# Side-chain choices in a minibinder against a tetracyclin repressor-like domain

The starting design was a 94-residue minibinder that rested its first and third helices against a largely helical target, a tetracyclin repressor-like C-terminal domain-containing protein from Streptomycetaceae. All structures and effects on binding described here were computed, and none was tested experimentally.

Target sequence: MELTRLKADEEIRGRRDALIGELDAFLERAVSEGLLRADLPAAWTGSLLPQLMHLASQQMSQLTAAQAADLVVDTFLQGLGAR

Starting binder sequence: SFKEAARQLVIVQYAVIKSIRRRSKKKKVVDVLKAAKTNLKELAEILGVDVDIDVNEDDEDADDGELSEGDKLLLVLAIITNLDIREQVPEFSN

Predicted starting complex, target first:
């Protein structure tokens, strides 16, 4: 096992964990301010957008990019915004 | 192929940024979206995909007025978009 490669992998993981932590803290604040619904698992909101964009990218034979993007944004806002 | 899938993801992410921008003219939203376009352009360069991203296309509005509830929710989405892009670009994961 190369110690240098293992150390580089730990640094990359640390950066991703810090960014994920920033996102989680921001989302908690948005919930506490009443912008996002409070009845979802903490990781749901942050994980949903990448999945919606991935799904939308697979629909480009059927939708224009603008149509796919509007679907992503509408789904996100209608599903996750506080009511 | 991997490169075509990456191209379509970049195209969709850019379109999402533009969709949010069409919905809000507030400076806070516009500024976050400009940062998101910058990060996406760098991601596209790293991935080797040829998508034309104009970072400065929306420099005409600077409405510093109070954010509506809709503007605040769009700001949340814009921030999530920007942070997600930064996760995908190692140089910006600091």

On binder helix 1, Gln8, Leu9, Val12, Gln13, Ala15 and Val16 covered a nonpolar target surface that included Met53, Met60, Ala65 and Ala69. Farther along, binder Ser19 hydrogen-bonded to target Asp70, while binder Arg22 and Arg23 formed salt bridges at the target's Asp70 and Asp74 patch. On helix 3, binder Val76, Leu77, Ile80 and Leu83 met a hydrophobic surface built around target Leu23, Phe26, Leu49 and Phe76.

## Step 1: Valine 12 to tryptophan

With binder valine 12 changed to tryptophan, predicted binding was greatly diminished. The valine had fitted against target Met53, Ala56, Ser57 and Met60. The tryptophan kept Met53 and Ala56 but left the others for target Ala68, Ala69 and Val72. Binder Val16 lost its contact with target Val72, and distant binder Pro90 gained one with target Ile12. The bulky ring probably crowded its neighbor and shifted the binder's seating. The starting design was kept.

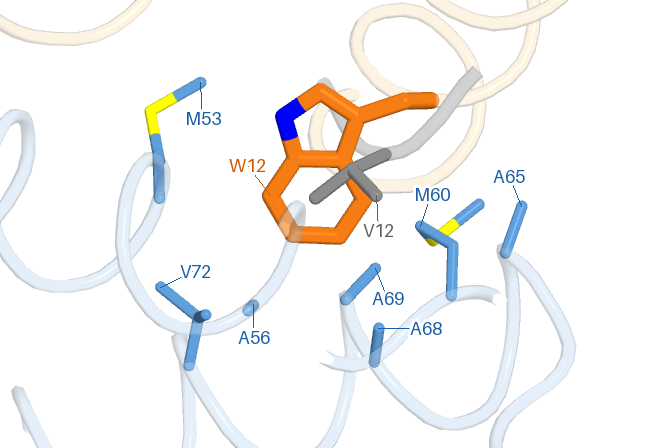
Valine 12 to tryptophan, with the old side chain in gray, the new one in orange, and target residues including Met53, Ala56 and Val72 in blue. Each close-up shows one of several predicted models, with close polar atoms joined by dashes; a bond that most other predictions lack is treated as absent in the text.

## Step 2: Alanine 15 to leucine and leucine 77 to valine

Changing binder alanine 15 to leucine and leucine 77 to valine sharply lowered the expected affinity. Binder Ala15 had touched target Ala65, and binder Leu77 had reached target Leu49, Val73 and Phe76. The variant could not be placed reliably on the target, so its contacts were unknown. Crowding at position 15 and a cavity at 77 were both plausible, and the pair was dropped.

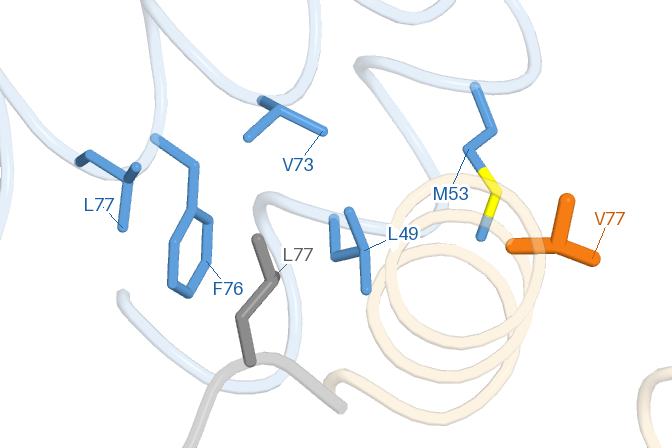
Leucine 77 to valine, with the variant laid onto the earlier design's pose beside target Leu49, Val73 and Phe76.

## Step 3: Aspartate 84 to methionine

Carrying aspartate 84 to methionine, the binder was predicted to bind better than the starting design. The aspartate had contacted only target Pro50, whereas the methionine also reached target Leu49 and Met53. Nearby, binder Val76 gained target Ala30 and Leu35, and binder Ile80 gained target Phe26. A carboxylate is costly to strip of water among nonpolar groups, so removing the charge probably helped, perhaps along with the added packing. Met84 was carried forward.

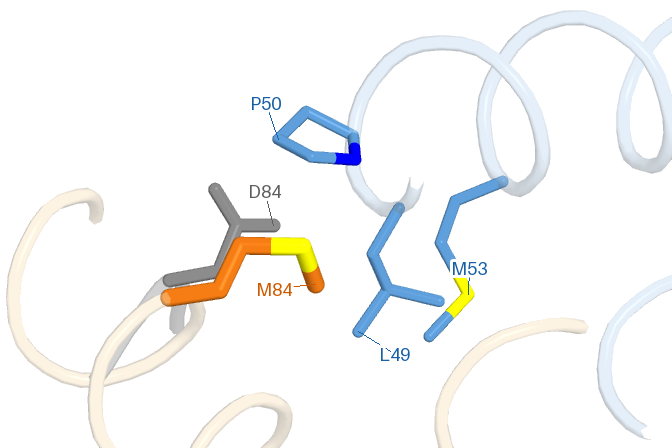
Aspartate 84 to methionine beside target Leu49, Pro50 and Met53.

## Step 4: Isoleucine 80 to leucine and glutamate 87 to alanine

Once binder isoleucine 80 was changed to leucine and glutamate 87 to alanine, binding was expected to be better than in the best design so far. Leu80 kept target Phe26, Leu27 and Phe76 but gave up Leu23 and Leu49. Ala87 touched target Leu19, as the glutamate had. The contacts did not explain the gain, although taking a charge away from a leucine's surface may have contributed. Neither mutation could be credited alone, and both were kept.

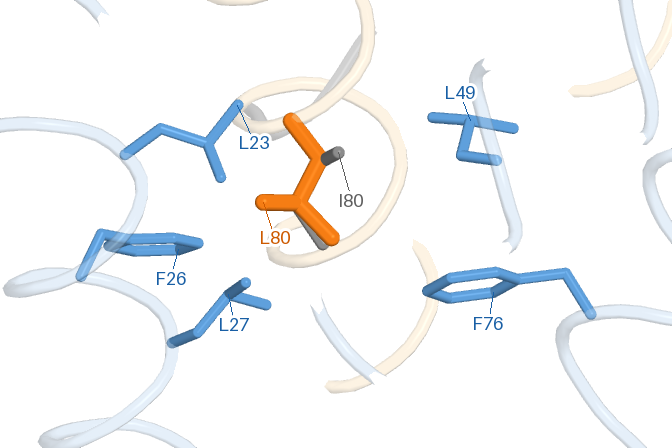
Isoleucine 80 to leucine among target Leu23, Phe26, Leu27, Leu49 and Phe76.

## Step 5: Alanine 15 to serine

In the presence of the binder mutation alanine 15 to serine, modeled binding appeared essentially unaffected. Either side chain lay against target Ala65. Serine is only a hydroxyl larger than alanine, and the site seemed to accept that small polar addition without profiting from it. Ala15 stayed.

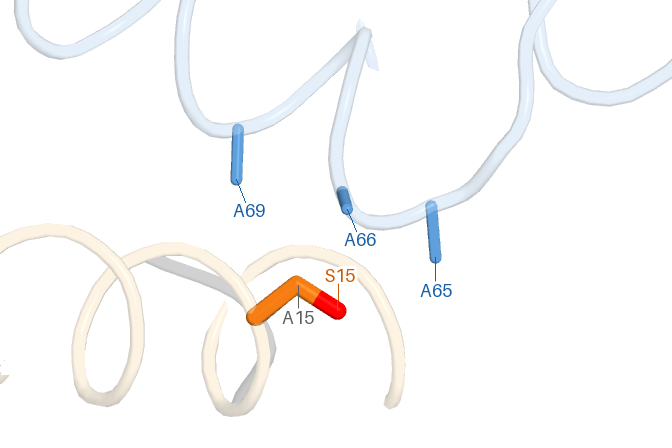
Alanine 15 to serine near target Ala65, Ala66 and Ala69.

## Step 6: Lysine 72 to phenylalanine and threonine 81 to valine

Mutating binder lysine 72 to phenylalanine and threonine 81 to valine lowered the predicted affinity. The phenylalanine rested on target Leu35, just as the lysine had. The threonine had only grazed target Leu49 and Met53, while the valine made firmer contact with Met53. Nothing in these contacts accounted for the loss, but the pair showed that added hydrophobicity did not guarantee a better prediction. Neither mutation was retained.

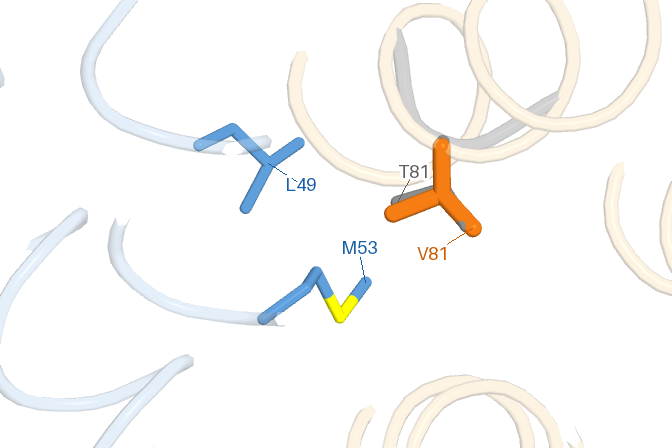
Threonine 81 to valine beside target Leu49 and Met53.

## Step 7: Alanine 87 to leucine and proline 90 to leucine

Carrying alanine 87 to leucine and proline 90 to leucine, the binder was computed to bind better than the best design so far. Position 87 kept target Leu19 and now extended to Ile20. Position 90 kept target Arg15 and exchanged Leu19 for Arg16. On helix 1, binder Ser19 lost its contact with target Ala69.

The leucines probably covered this target helix more fully, since even arginines offer a nonpolar stalk to lean on. Replacing proline, which lacks a backbone amide hydrogen, may also have steadied the end of binder helix 3. The contributions were not separated, and both mutations went forward.

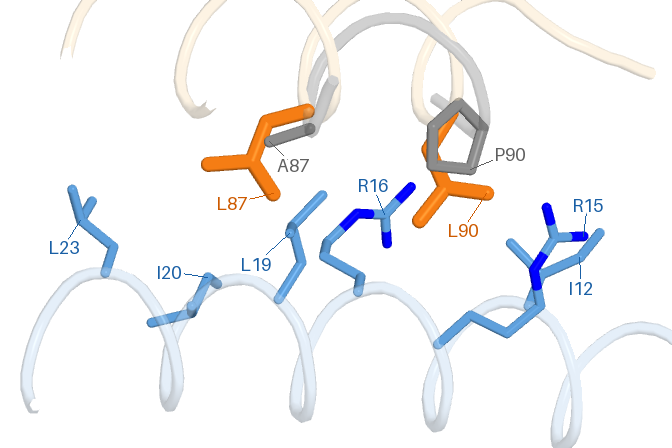
Alanine 87 to leucine and proline 90 to leucine along target Arg15, Arg16, Leu19 and Ile20.

## Step 8: Leucine 90 to isoleucine

When binder leucine 90 was changed to isoleucine, binding was expected to be comparable. Both isomers lay against target Arg15 and Arg16, which suggested that the position of the side chain's branch mattered little here. Leu90 remained.

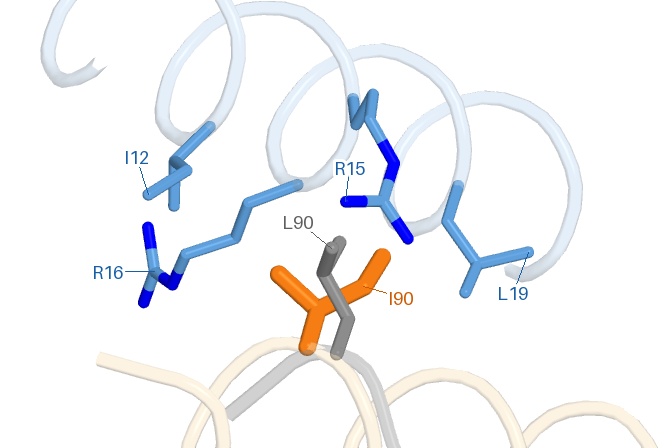
Leucine 90 to isoleucine near target Ile12, Arg15, Arg16 and Leu19.

## Step 9: Arginine 23 to glycine and leucine 80 to threonine

With binder arginine 23 changed to glycine and leucine 80 to threonine, predicted binding was severely diminished. The arginine had paired with target Asp70 and Asp74, and the leucine had sat among target Phe26, Leu27 and Phe76. No dependable arrangement of the new complex emerged. Glycine tends to destabilize helices, and threonine is short and polar for such a hydrophobic site, so either or both could have been responsible. The pair was discarded.

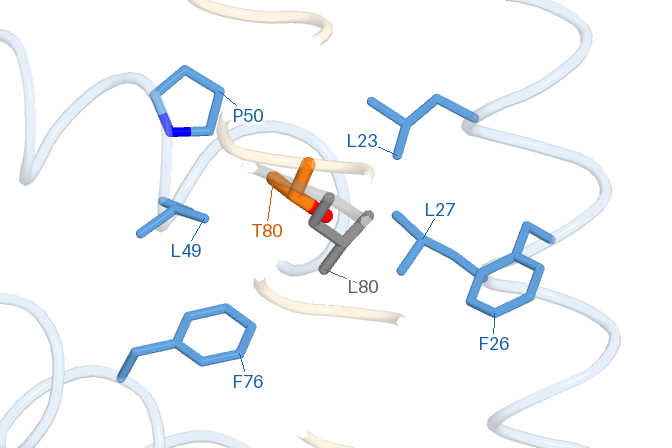
Leucine 80 to threonine with target residues including Phe26, Leu27 and Phe76.

## Step 10: Glutamate 69 to aspartate and arginine 86 to lysine

Changing binder glutamate 69 to aspartate and arginine 86 to lysine left the computed affinity about the same. The glutamate had brushed target Leu35, and the shorter aspartate made no lasting contact. The lysine stayed on target Leu19 but lacked the arginine's salt bridge to target Glu22, while binder Leu87 gained target Arg16. That bridge apparently added little, or its loss was offset. The best design so far stood.

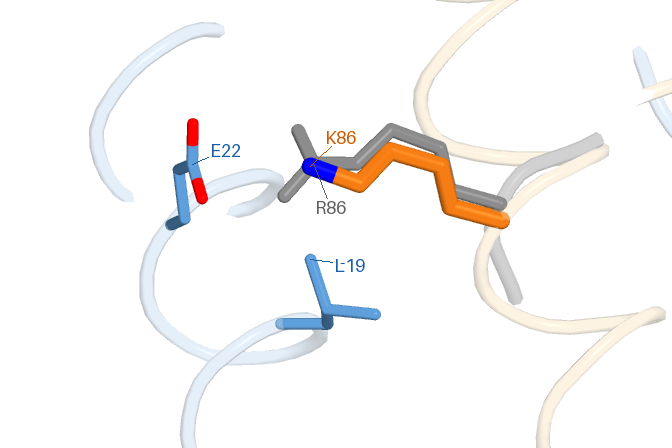
Arginine 86 to lysine beside target Leu19 and Glu22.

## Step 11: Arginine 23 to lysine

Carrying arginine 23 to lysine, the binder was predicted to bind like the best design so far. The lysine preserved the contact with target Val73 but not the salt bridges to Asp70 and Asp74. Surface ion pairs compete with water and often yield little net energy, which may have been why these seemed dispensable. Binder Arg23 was kept.

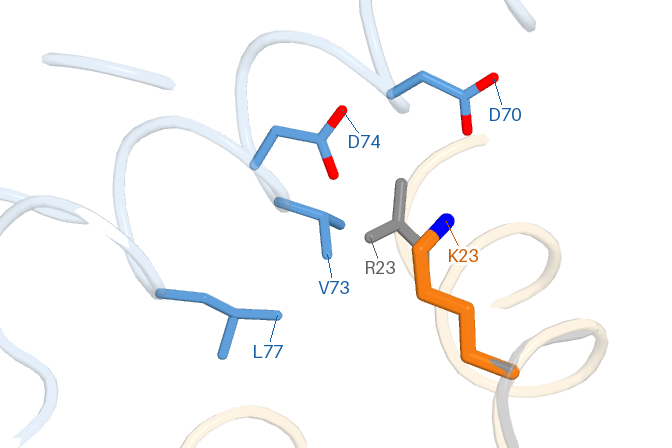
Arginine 23 to lysine near target Asp70, Val73 and Asp74.

## Step 12: Serine 19 to glutamate and arginine 23 to histidine

After binder serine 19 was changed to glutamate and arginine 23 to histidine, expected binding remained comparable. In place of the serine's hydrogen bond to target Asp70, the glutamate lay against target Ala69, Asp70 and Val73, bringing like charges close. The histidine held none of the arginine's contacts, and binder Arg22 also lost its bridge to Asp70. The new packing may have compensated, or this polar network may have contributed little in the first place. Neither mutation was adopted.

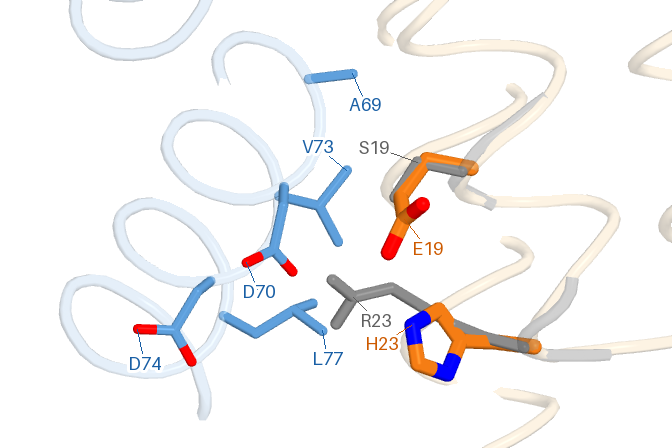
Serine 19 to glutamate and arginine 23 to histidine opposite target Ala69, Asp70, Val73 and Asp74.

## Step 13: Isoleucine 79 to leucine and methionine 84 to histidine

In the presence of the binder mutations isoleucine 79 to leucine and methionine 84 to histidine, modeled binding appeared largely unaffected. Position 79 stayed on target Phe26. The histidine kept target Pro50 and traded Leu49 and Met53 for Leu23, while binder Leu90 picked up target Leu19. Since histidine is mostly neutral, the result fitted the idea that avoiding a negative charge at 84 mattered more than methionine's particular contacts. The pair was not carried forward.

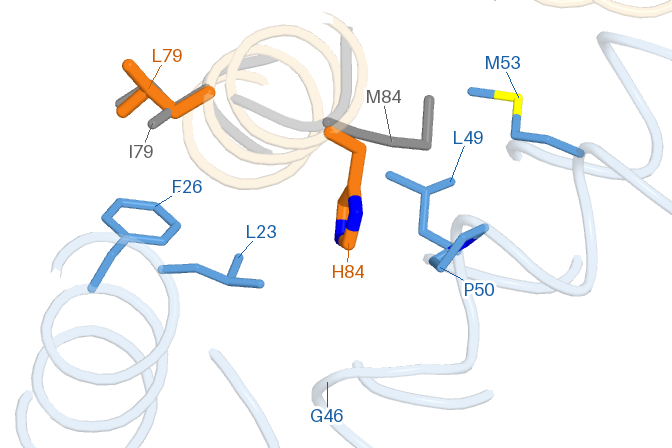
Isoleucine 79 to leucine and methionine 84 to histidine with target Leu23, Phe26, Leu49, Pro50 and Met53.

## Step 14: Glutamate 69 to proline and isoleucine 79 to arginine

Mutating binder glutamate 69 to proline and isoleucine 79 to arginine reduced the predicted affinity. Position 69 lost its faint contact with target Leu35. The arginine still lay on target Phe26, but binder Val76 parted from target Ala30. Proline may have disturbed helix 3, or a charged side chain may have suited Phe26's surroundings less well than an aliphatic one. Both mutations were set aside.

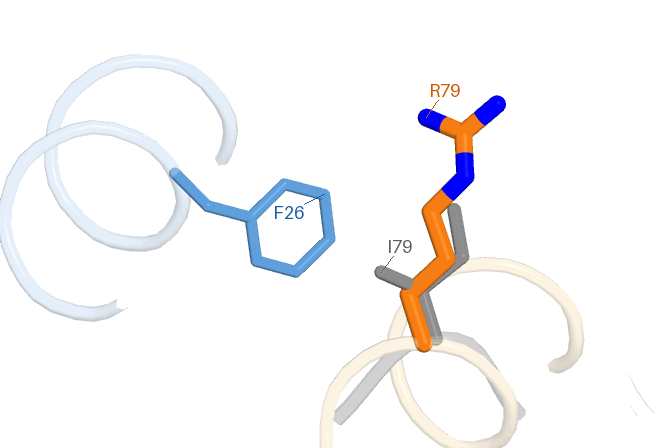
Isoleucine 79 to arginine beside target Phe26.

## Step 15: Leucine 80 to methionine

With leucine 80 changed to methionine, the binder was computed to bind about as well as the best design so far. The methionine met the same target residues, Phe26, Leu27 and Phe76, and binder Leu87 added target Arg16. A flexible nonpolar chain of similar volume seemed an adequate substitute. Leu80 stayed in place.

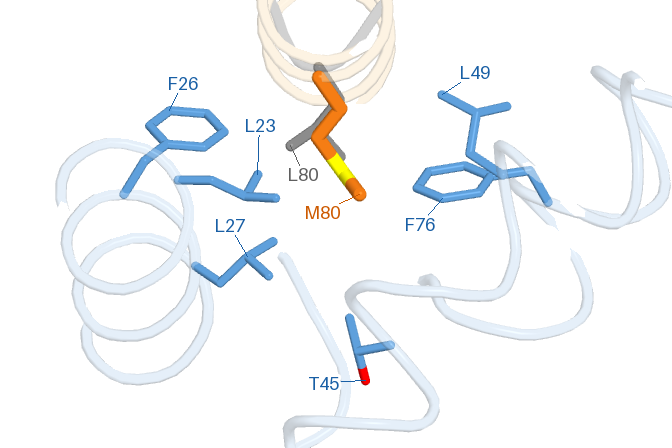
Leucine 80 to methionine among target residues including Phe26, Leu27 and Phe76.

## Step 16: Leucine 87 to phenylalanine

When binder leucine 87 was mutated to phenylalanine, binding was expected to be similar. The ring kept target Leu19 and Ile20 and also reached target Leu23. The site evidently had room for an aromatic group, but leucine may already have supplied most of the useful coverage. Leu87 was retained.

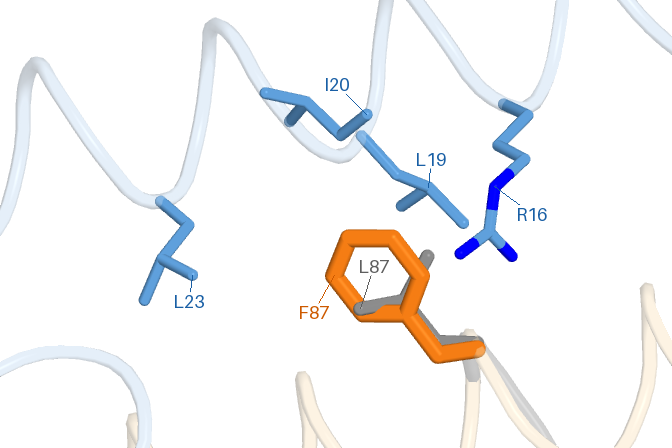
Leucine 87 to phenylalanine against target Arg16, Leu19, Ile20 and Leu23.

## Step 17: Leucine 73 to isoleucine

With binder leucine 73 changed to isoleucine, predicted binding appeared about the same. The leucine had rested on target Leu77 and Gly81, whereas the isoleucine only skimmed target Leu35 and Leu77. That the looser fit had no clear cost suggested a minor role for this position. The leucine was kept.

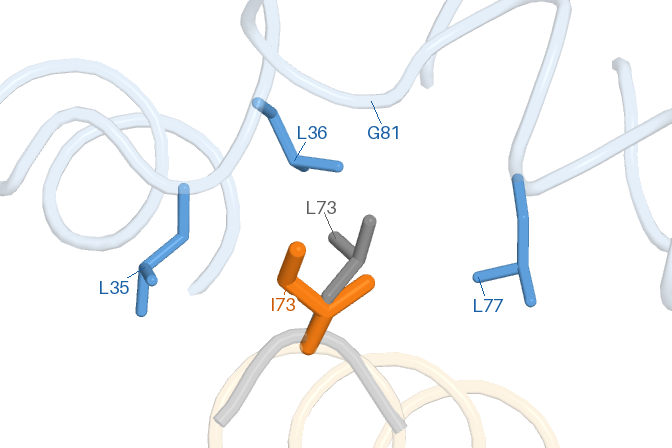
Leucine 73 to isoleucine near target Leu35, Leu36, Leu77 and Gly81.

## Step 18: Arginine 23 to glutamate

Changing binder arginine 23 to glutamate lowered the expected affinity. The salt bridges to target Asp70 and Asp74 disappeared, and only a glancing contact with target Val73 remained. Binder Leu73 also lost target Leu77, and binder Val76 lost target Ala30. The lysine and histidine variants had given up the same bridges without penalty, so repulsion from the aspartates or the loosening of helix 3 was the likelier cause. The mutation was rejected.

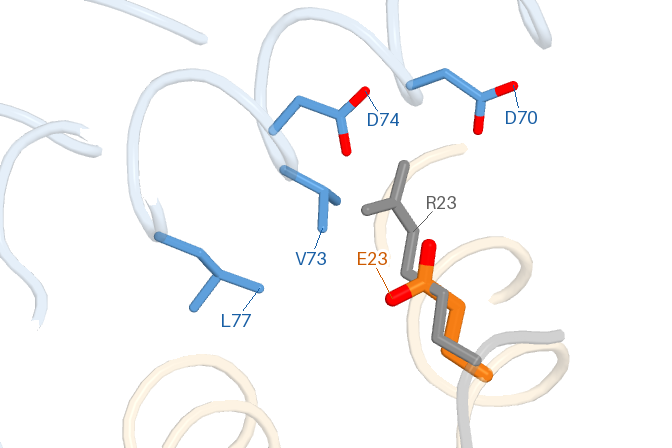
Arginine 23 to glutamate opposite target Asp70, Val73, Asp74 and Leu77.

## The resulting design and what the target favored

The best design overall came from step 7 and was predicted to bind far better than the start. It carried isoleucine 80 to leucine, aspartate 84 to methionine, glutamate 87 to leucine and proline 90 to leucine, all on helix 3, and its interface was modeled with confidence.

Final binder sequence: SFKEAARQLVIVQYAVIKSIRRRSKKKKVVDVLKAAKTNLKELAEILGVDVDIDVNEDDEDADDGELSEGDKLLLVLAILTNLMIRLQVLEFSN

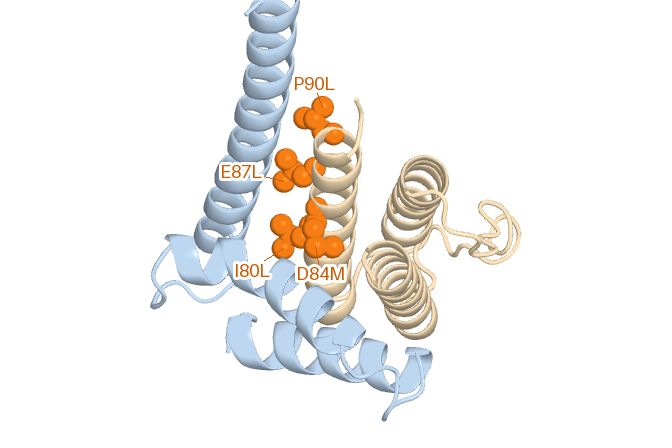
The whole final complex, with the target in pale blue, the binder in pale orange, and side chains that differ from the start as orange spheres.

The predictions favored a continuous nonpolar face on binder helix 3. Binder Val76, Leu77 and Ile79, with leucine or methionine at 80, covered the region around target Phe26 and Phe76. Binder position 84 fared better with an uncharged side chain beside target Pro50. Leucine or phenylalanine at 87 and leucine or isoleucine at 90 extended the face over the target's Arg15 to Ile20 stretch.

On binder helix 1, the predictions favored compact side chains, with valine at 12 and alanine or serine at 15. The salt bridges from binder positions 22, 23 and 86 appeared replaceable.

The clearest things to avoid in the binder were tryptophan at 12, glutamate at 23 and aspartate at 84. Large predicted losses also followed leucine at 15 with valine at 77, and glycine at 23 with threonine at 80. Smaller ones followed phenylalanine at 72 with valine at 81, and proline at 69 with arginine at 79, although in each case the evidence applied only to the pair.